Scientist: The target is a probable glycine cleavage system H protein from Candidatus Marsarchaeota: MTLVPQNLLYSKEHEWLRVDDSQKALCTVGITDYAQAKLGDIVVVELPKVGSRVEFMKPAANIESFKAVSEVYSPITGEVVEVNQKVVQDPGVVNRDPYGEGWLFKVRATKLEEETRLLLDANAYQKLIGEMS

The starting design is a 94-residue minibinder: SNMTPEERAKESARVRRFAAGLRNWANRQRSDLRRRGIFTPEMERLVEEIEGYFNQVKALPDGAPLEEYQALAAKMLERARPLIALAKEARAAQ

In silico complex, binder last:
């Protein structure tokens, strides 16, 4: 049974976005429970550099598992303000807690309202992964 | 395919990082399985083999061919797969 929290937004590429502070346009990005399950045990996570720019639905990070190498697309355009060093040091945290301690990077969004309208809510994402199953 | 020397060096660095990640993953498996009381001598041999191959990765000289990194990482994966299976069985039996 895959978890799809109601308070997040989702990309079709299985990234989640949490709007932490809409006034400051601060967001957190990670991969979904569905994505970590498909990947299996994650061995390497490579994150963007703090201060770099990420763009909506372009590669921002890389994840390597026993099964696959996968690019993580950013579900939001903006500046990277923080990265989760815990997942670099212990990639398995992404498998164990993808929506909590397994977060990947934080972005100060420059197109928050425009781009969040392009993302899926939890119900739409649930339908997407149900059709893929 | 015909990679440039720069592309080959970048791929070697990626494979080396993956090998380090595999070694770290194996050590975490050992720690968790020992804590649970289900770590076996066969699992120990597999972890030791993974560490041994990683020591060979570390010993490669600067400029070593990409294929040497790939071959050692493949040997590490060959040992990691049975460790995954044994660990899964042991945890399920708890």
């Amino acid at each position: 049974m895959t978890l799809v929290p109601q308070n997040l937004l989702y990309s079709k590429e299985h990234e989640w976005l949490r709007v932490d502070d809409s006034q400051k346009a601060l967001c957190t990005v990670g991969i979904t429970d569905y994505a970590q399950a498909k990947l299996g045990d994650i061995v390497v996570v490579e994150l963007p550099k703090v201060g770099s720019r990420v763009e909506f639905m372009k590669p921002a990070a890389n994840i390597e598992s026993f099964k696959a190498v996968s690019e993580v697309y950013s579900p939001i355009t903006g500046e990277v303000v923080e990265v989760n060093q815990k997942v670099v040091q212990d990639p398995g945290v992404v498998n164990r807690d993808p929506y909590g301690e397994g977060w990947l990077f934080k972005v100060r969004a420059t197109k928050l309202e425009e781009e969040t309208r392009l993302l899926l809510d939890a119900n739409a994402y649930q339908k997407l992964i149900g059709e893929m199953s | 395919s015909n990679m440039t020397p720069e592309e080959r060096a970048k791929e070697s660095a990626r494979v080396r990082r993956f090998a380090a990640g595999l070694r770290n993953w194996a050590n975490r498996q050992r720690s968790d399985l020992r804590r649970r009381g289900i770590f076996t001598p066969e699992m120990e041999r597999l972890v030791e083999e993974i560490e041994g191959y990683f020591n060979q990765v570390k010993a490669l000289p600067d400029g070593a061919p990409l294929e040497e990194y790939q071959a050692l990482a493949a040997k590490m994966l060959e040992r990691a797969r049975p460790l995954i299976a044994l660990a899964k069985e042991a945890r399920a039996a708890q």

Where do they meet?

Colleague: The target offers hydrophobic V43 and F66 among several acidic residues. From binder helix 1, R14, R17 and R28 form salt bridges with target E64, E46 and D90, respectively, while F18 lies against V43 and E64. Binder L22 and W25, with L77 and I84 from helix 3, gather around target F66. All structures and outcomes here are computed estimates, not measurements.

Scientist: Each round is compared with the best design so far, the baseline. How does the binder substitution R17L fare?

Colleague: About equally, by prediction. Leucine gives up the salt bridge to target E46 but still touches it and reaches V44, which may offset the loss. Binder R14 also loses its packing against target E64. R17 stays.

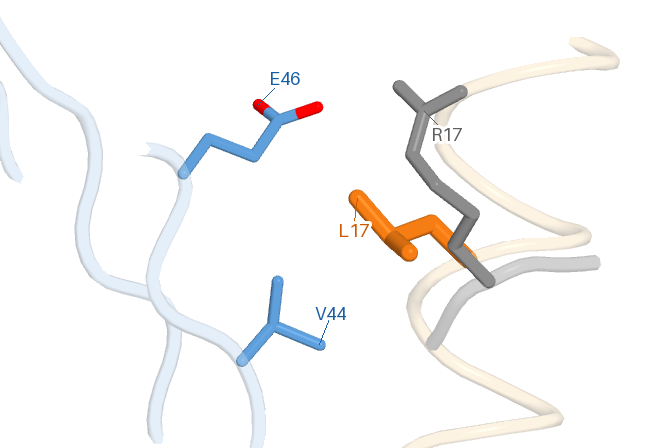
R17L beside target V44 and E46, with the old side chain gray, the new one orange and target residues blue. In every panel, a dashed line is a polar contact in that particular model; some don't hold up in repeat predictions, and the text doesn't count them.

Scientist: Would R28I hurt binding?

Colleague: No, it's predicted to help, and it enters the baseline. Isoleucine still rests against target D90, without arginine's salt bridge or its hydrogen bond to the Q89 backbone. Binder N24 now bonds to that backbone, so the compact side chain may let the helix settle better.

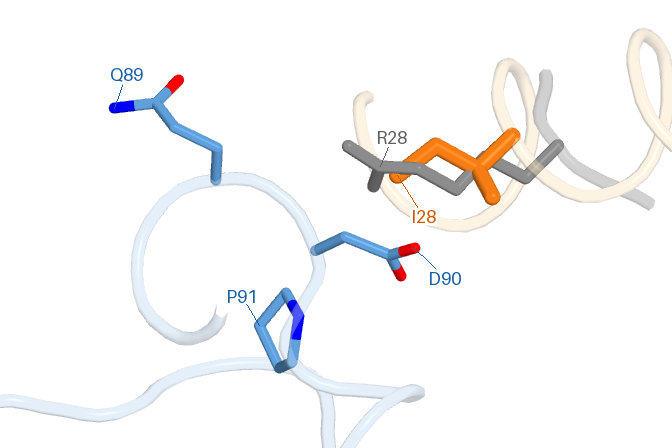
R28I with target Q89, D90 and P91.

Scientist: Say we put in W25Y. Gain, loss, or no real change?

Colleague: A predicted gain, carried forward. Like tryptophan, tyrosine hydrogen-bonds to target D41 and touches V43 and F66, but it also packs against D41. The smaller ring may fit more snugly.

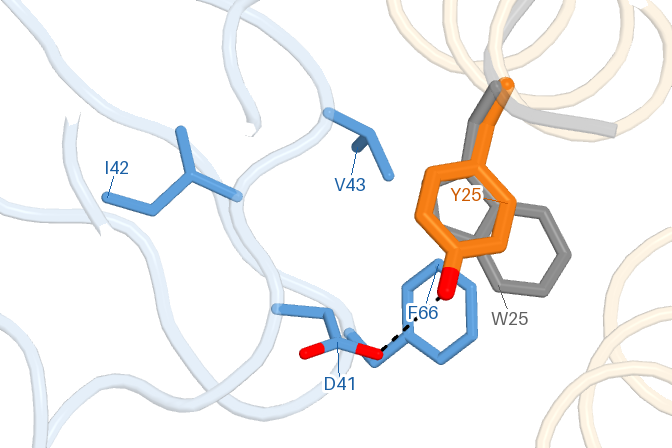
W25Y among target D41, V43 and F66.

Scientist: How does L77Q compare with that baseline?

Colleague: It's predicted to fare worse. Leucine leans on target F66, whereas glutamine hardly grazes it. A polar amide is probably poor cover for that ring.

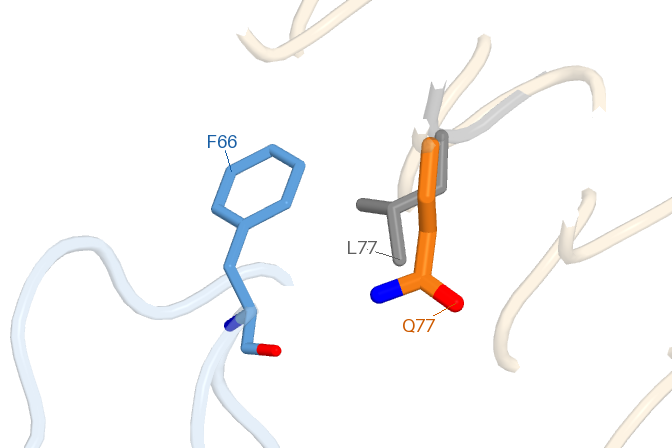
L77Q next to target F66.

Scientist: Would I28K weaken binding?

Colleague: Yes, it's predicted to hurt badly. Lysine touches target D90, as isoleucine does, but forms no salt bridge. Since arginine also trails isoleucine, this position seems to prefer a compact hydrophobic group to a long cation, despite the nearby acid.

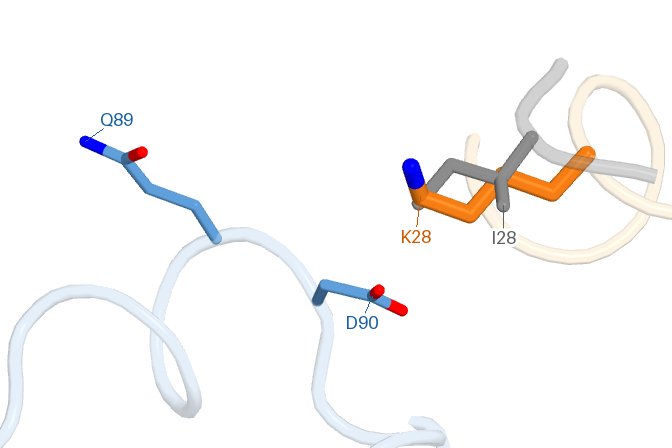
I28K with target Q89 and D90.

Scientist: Suppose we make F18I. Gain, loss, or neither?

Colleague: A large predicted loss. Phenylalanine spans target V43 and E64, while with isoleucine the binder cannot be placed reliably. The shorter, branched side chain may lack the reach.

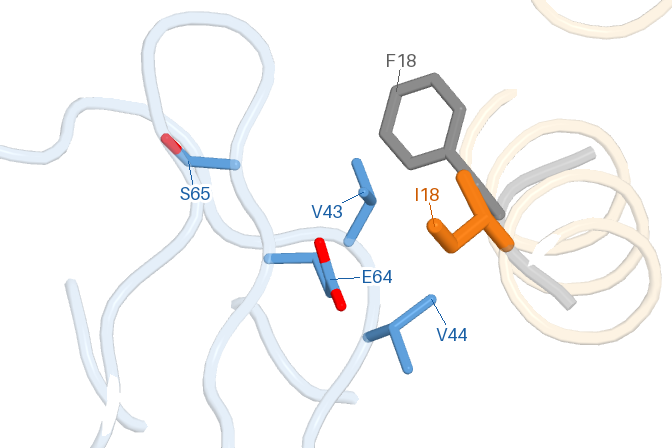
F18I near target V43, V44, E64 and S65.

Scientist: How does F39L+R81E fare?

Colleague: Better in the prediction, and both join the baseline. Binder position 39, in a loop, has no consistent target contact either way. On helix 3, E81 settles against target F66, which arginine only brushed, and binder K88 gains a salt bridge to target D41. Neither substitution can take the credit alone.

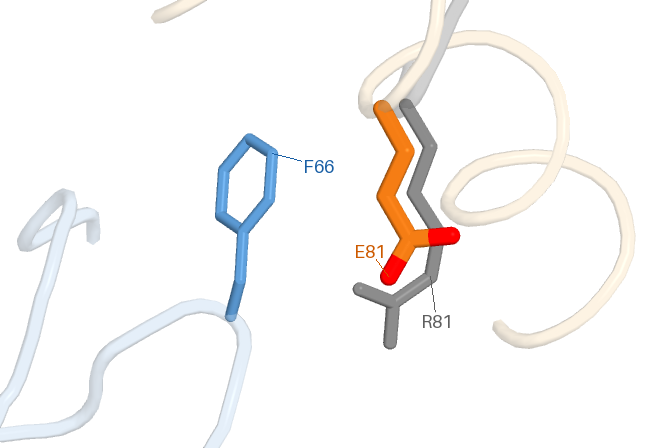
R81E beside target F66.

Scientist: Would N24M+Y25M hurt?

Colleague: Yes, weaker binding is expected. M24 touches target Q89 but loses asparagine's hydrogen bond to its backbone. M25 keeps target V43 and F66 but lets go of D41, and binder R17 stops packing against target E46. Either substitution could be responsible.

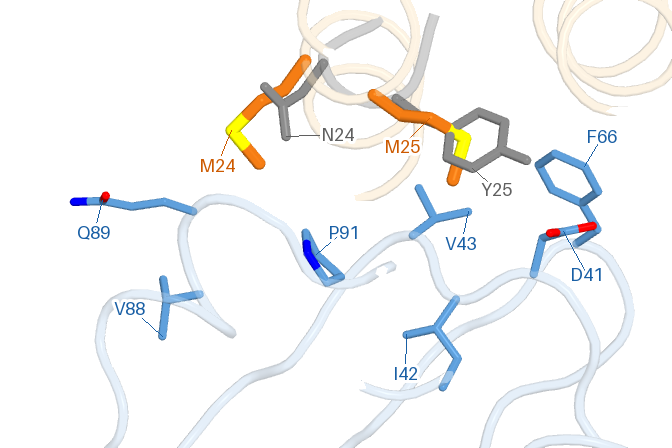
N24M+Y25M with target D41, V43, F66 and Q89.

Scientist: Say we introduce L22H. Which way does binding go?

Colleague: Sharply down, by prediction. Leucine sits against target F66, and the histidine variant has no dependable docking arrangement. A polar ring presumably suits this hydrophobic spot poorly.

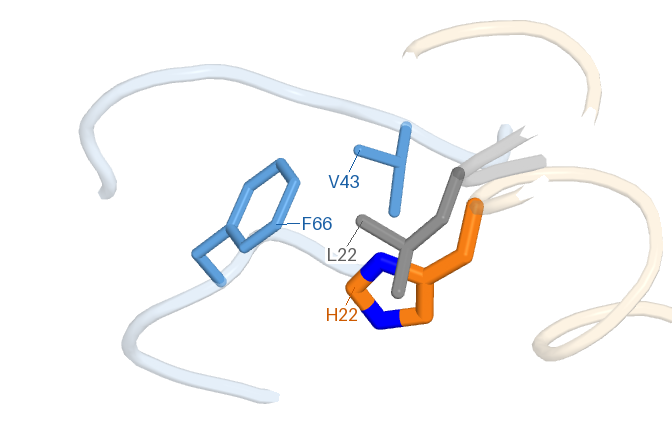
L22H near target V43 and F66.

Scientist: How does R14A do against the baseline?

Colleague: It's predicted to do far worse. Arginine pairs with target E64 and lies against V69, while alanine holds no lasting contact. Binder E81 also loses target F66. Length and charge probably both matter at 14.

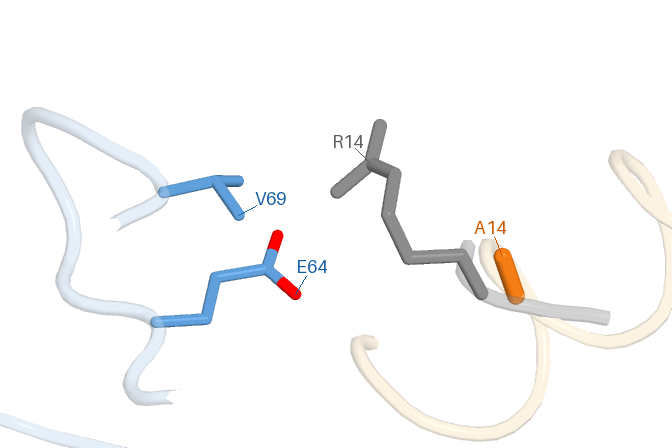
R14A with target E64 and V69.

Scientist: Would R17Y hurt how the binder sticks?

Colleague: Yes, severely, according to the prediction. Tyrosine touches target E46 without the salt bridge. Leucine loses that bridge at no evident cost on an earlier baseline, so the bulky ring may be the trouble, though the contacts don't settle it.

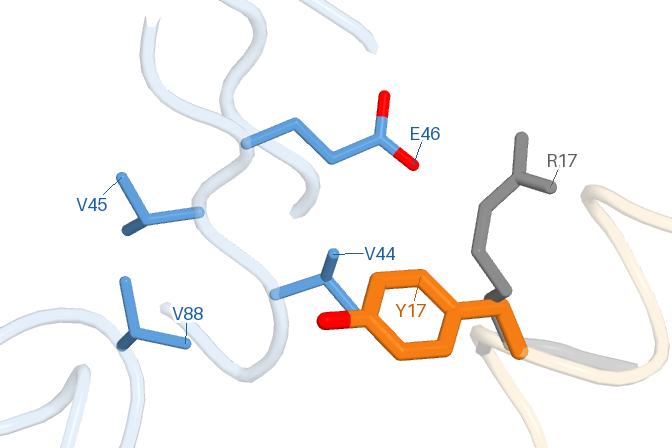
R17Y near target V44, V45, E46 and V88.

Scientist: And with L77Y, gain, loss, or no real change?

Colleague: A large computed loss. Tyrosine keeps the contact with target F66 and adds a hydrogen bond to its backbone. However, binder E81 loses that ring, and binder K88 loses its bridge to target D41. The larger side chain may displace its neighbours.

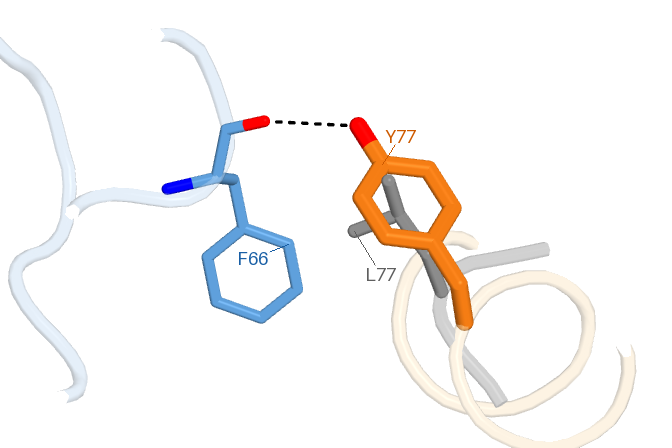
L77Y beside target F66.

Scientist: How does E81F fare?

Colleague: Worse, as modelled. Either residue touches target F66, but with phenylalanine, binder L77 no longer does. Binder R17's packing against target E46 and K88's bridge to target D41 also disappear. Crowding around F66 is a plausible cause.

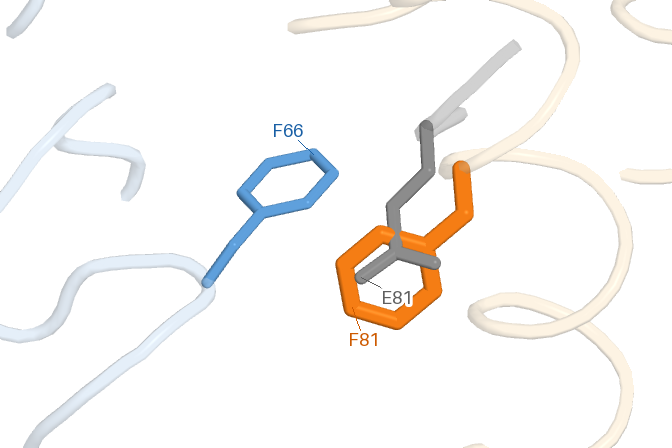
E81F next to target F66.

Scientist: Would R14F+L22S harm binding?

Colleague: Yes, it's predicted to do so heavily, leaving the binder's placement uncertain. The pair removes both the charge that meets target E64 and the leucine against F66. Both positions are sensitive in single substitutions, so both may contribute.

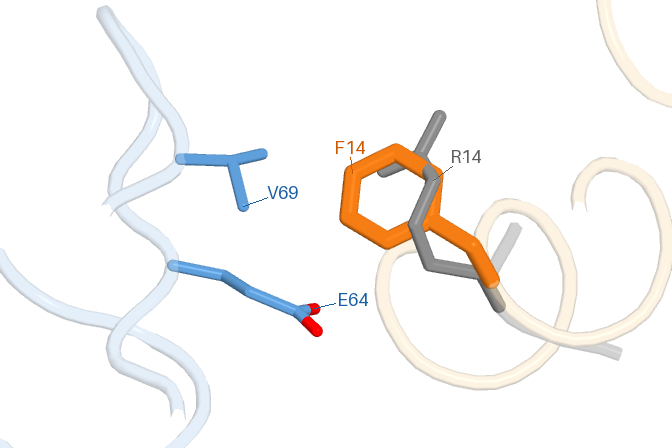
R14F with target E64 and V69.

Scientist: Say we engineer in F18K. Gain, loss, or neither?

Colleague: No real change is predicted, so F18 stays. Lysine gives up target V43 but still lies along E64, adding a salt bridge to it and a hydrogen bond to the F66 backbone. Unlike isoleucine, it seems long enough to find compensating contacts.

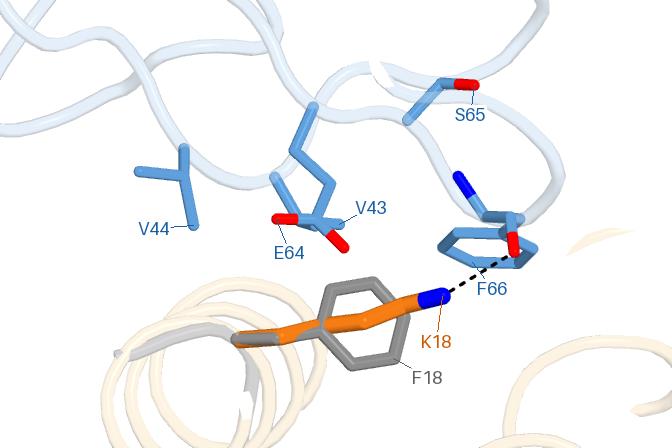
F18K among target V43, E64 and F66.

Scientist: How does I84A compare?

Colleague: It's predicted to fare better and becomes the baseline. Isoleucine only skims target D41 and F66, whereas alanine nestles against F66. Less bulk may let helix 3 approach, apparently outweighing the loss of binder R17's packing against target E46 and K88's bridge to target D41.

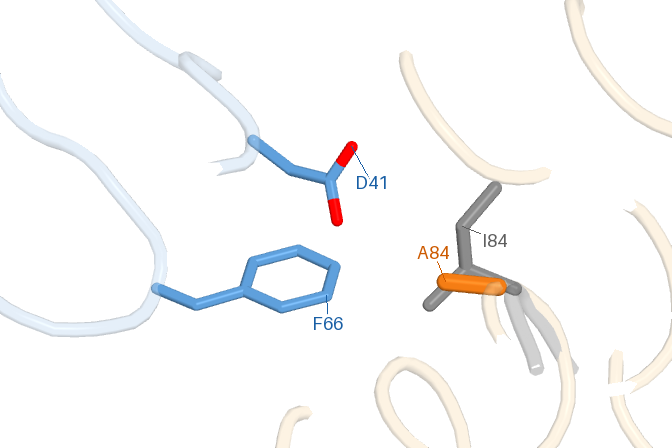
I84A with target D41 and F66.

Scientist: Would L77M+A80R hurt?

Colleague: Yes, a steep drop is predicted. Binder L77 and A80 both touch target F66, and the variant has no trustworthy pose. Arginine may overfill alanine's space, but other replacements for L77 also do poorly, so the blame can't be assigned.

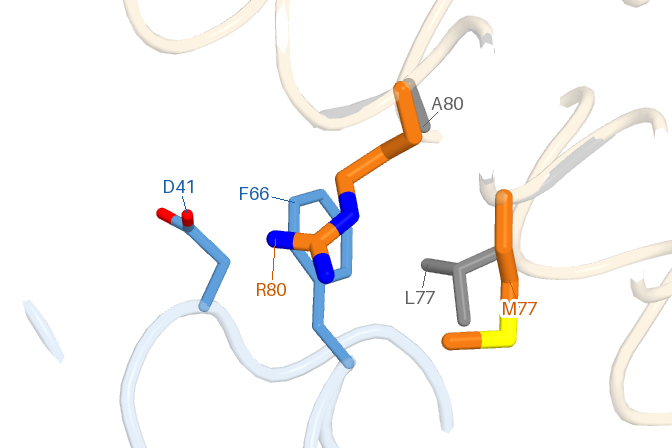
L77M+A80R laid onto the baseline's pose, near target D41 and F66.

Scientist: Suppose we make G21E+E81L. Gain, loss, or no change?

Colleague: A large predicted loss, with no clear binding arrangement. In the baseline, binder G21 just grazes target V43 and V44, and E81 touches target F66. Glutamate at 21 could force bulk and charge against those valines, though its effect isn't separated from that of E81L.

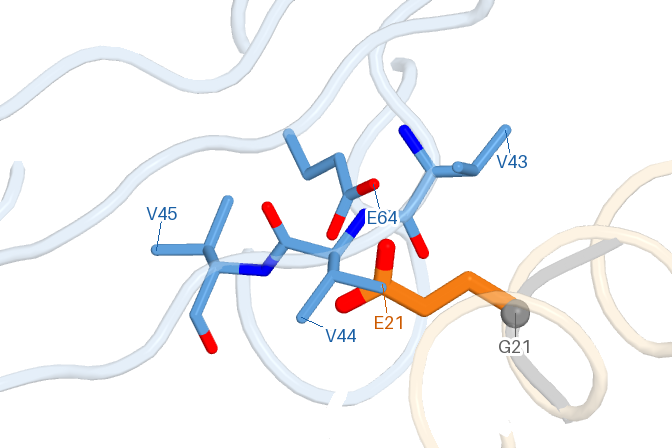
G21E laid onto the baseline's pose, near target V43, V44, V45 and E64.

Scientist: How does Y25F+V47I fare?

Colleague: About equally in the prediction, so the baseline stands. Phenylalanine keeps tyrosine's contacts with target D41, V43 and F66, while position 47, on binder helix 2, has no stable target contact either way. Y25 no longer hydrogen-bonds to D41 in this baseline, which also suggests the ring matters more than the hydroxyl.

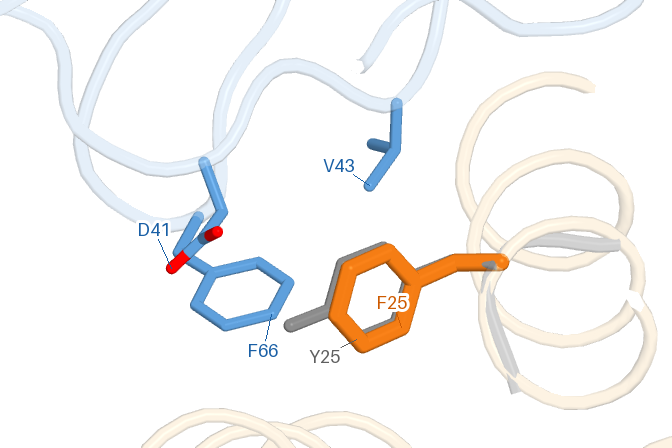
Y25F among target D41, V43 and F66.

Scientist: Which design is best overall?

Colleague: The one carrying W25Y+R28I+F39L+R81E+I84A, predicted to bind far better than the start, with a confidently modelled interface: SNMTPEERAKESARVRRFAAGLRNYANIQRSDLRRRGILTPEMERLVEEIEGYFNQVKALPDGAPLEEYQALAAKMLERAEPLAALAKEARAAQ

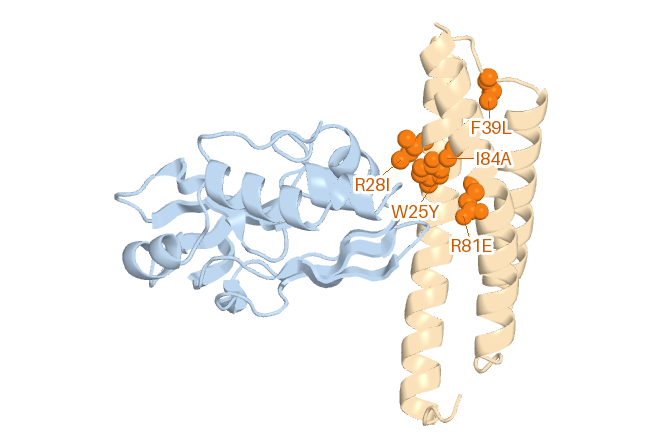
The final complex, with the target pale blue, the binder pale orange and side chains that differ from the start as orange spheres.

Scientist: So what does this target want from a binder?

Colleague: The predictions favor a close, uncrowded fit around target F66 and V43. That means leucines at binder positions 22 and 77, a tyrosine-sized aromatic ring at 25, and alanine at 84. Binder A80 and E81 complete the surround of F66, though the evidence for them comes wholly or partly from paired substitutions.

Along helix 1, they favor arginines at 14 and 17, facing target E64 and E46, with leucine tolerated at 17 in the starting design. Position 18 appears to need reach, from phenylalanine or lysine. Isoleucine is preferred at 28, against target D90, with binder N24 bonding to the target's Q89 backbone.

They disfavor polar replacements at binder 22 or 77, aromatic rings at 17, 77 or 81, shorter side chains at 14 or 18, and positive charge at 28. Large charged residues at 21 and 80 are suspect too. An added hydrogen bond or salt bridge seems worthwhile only if the surrounding packing survives.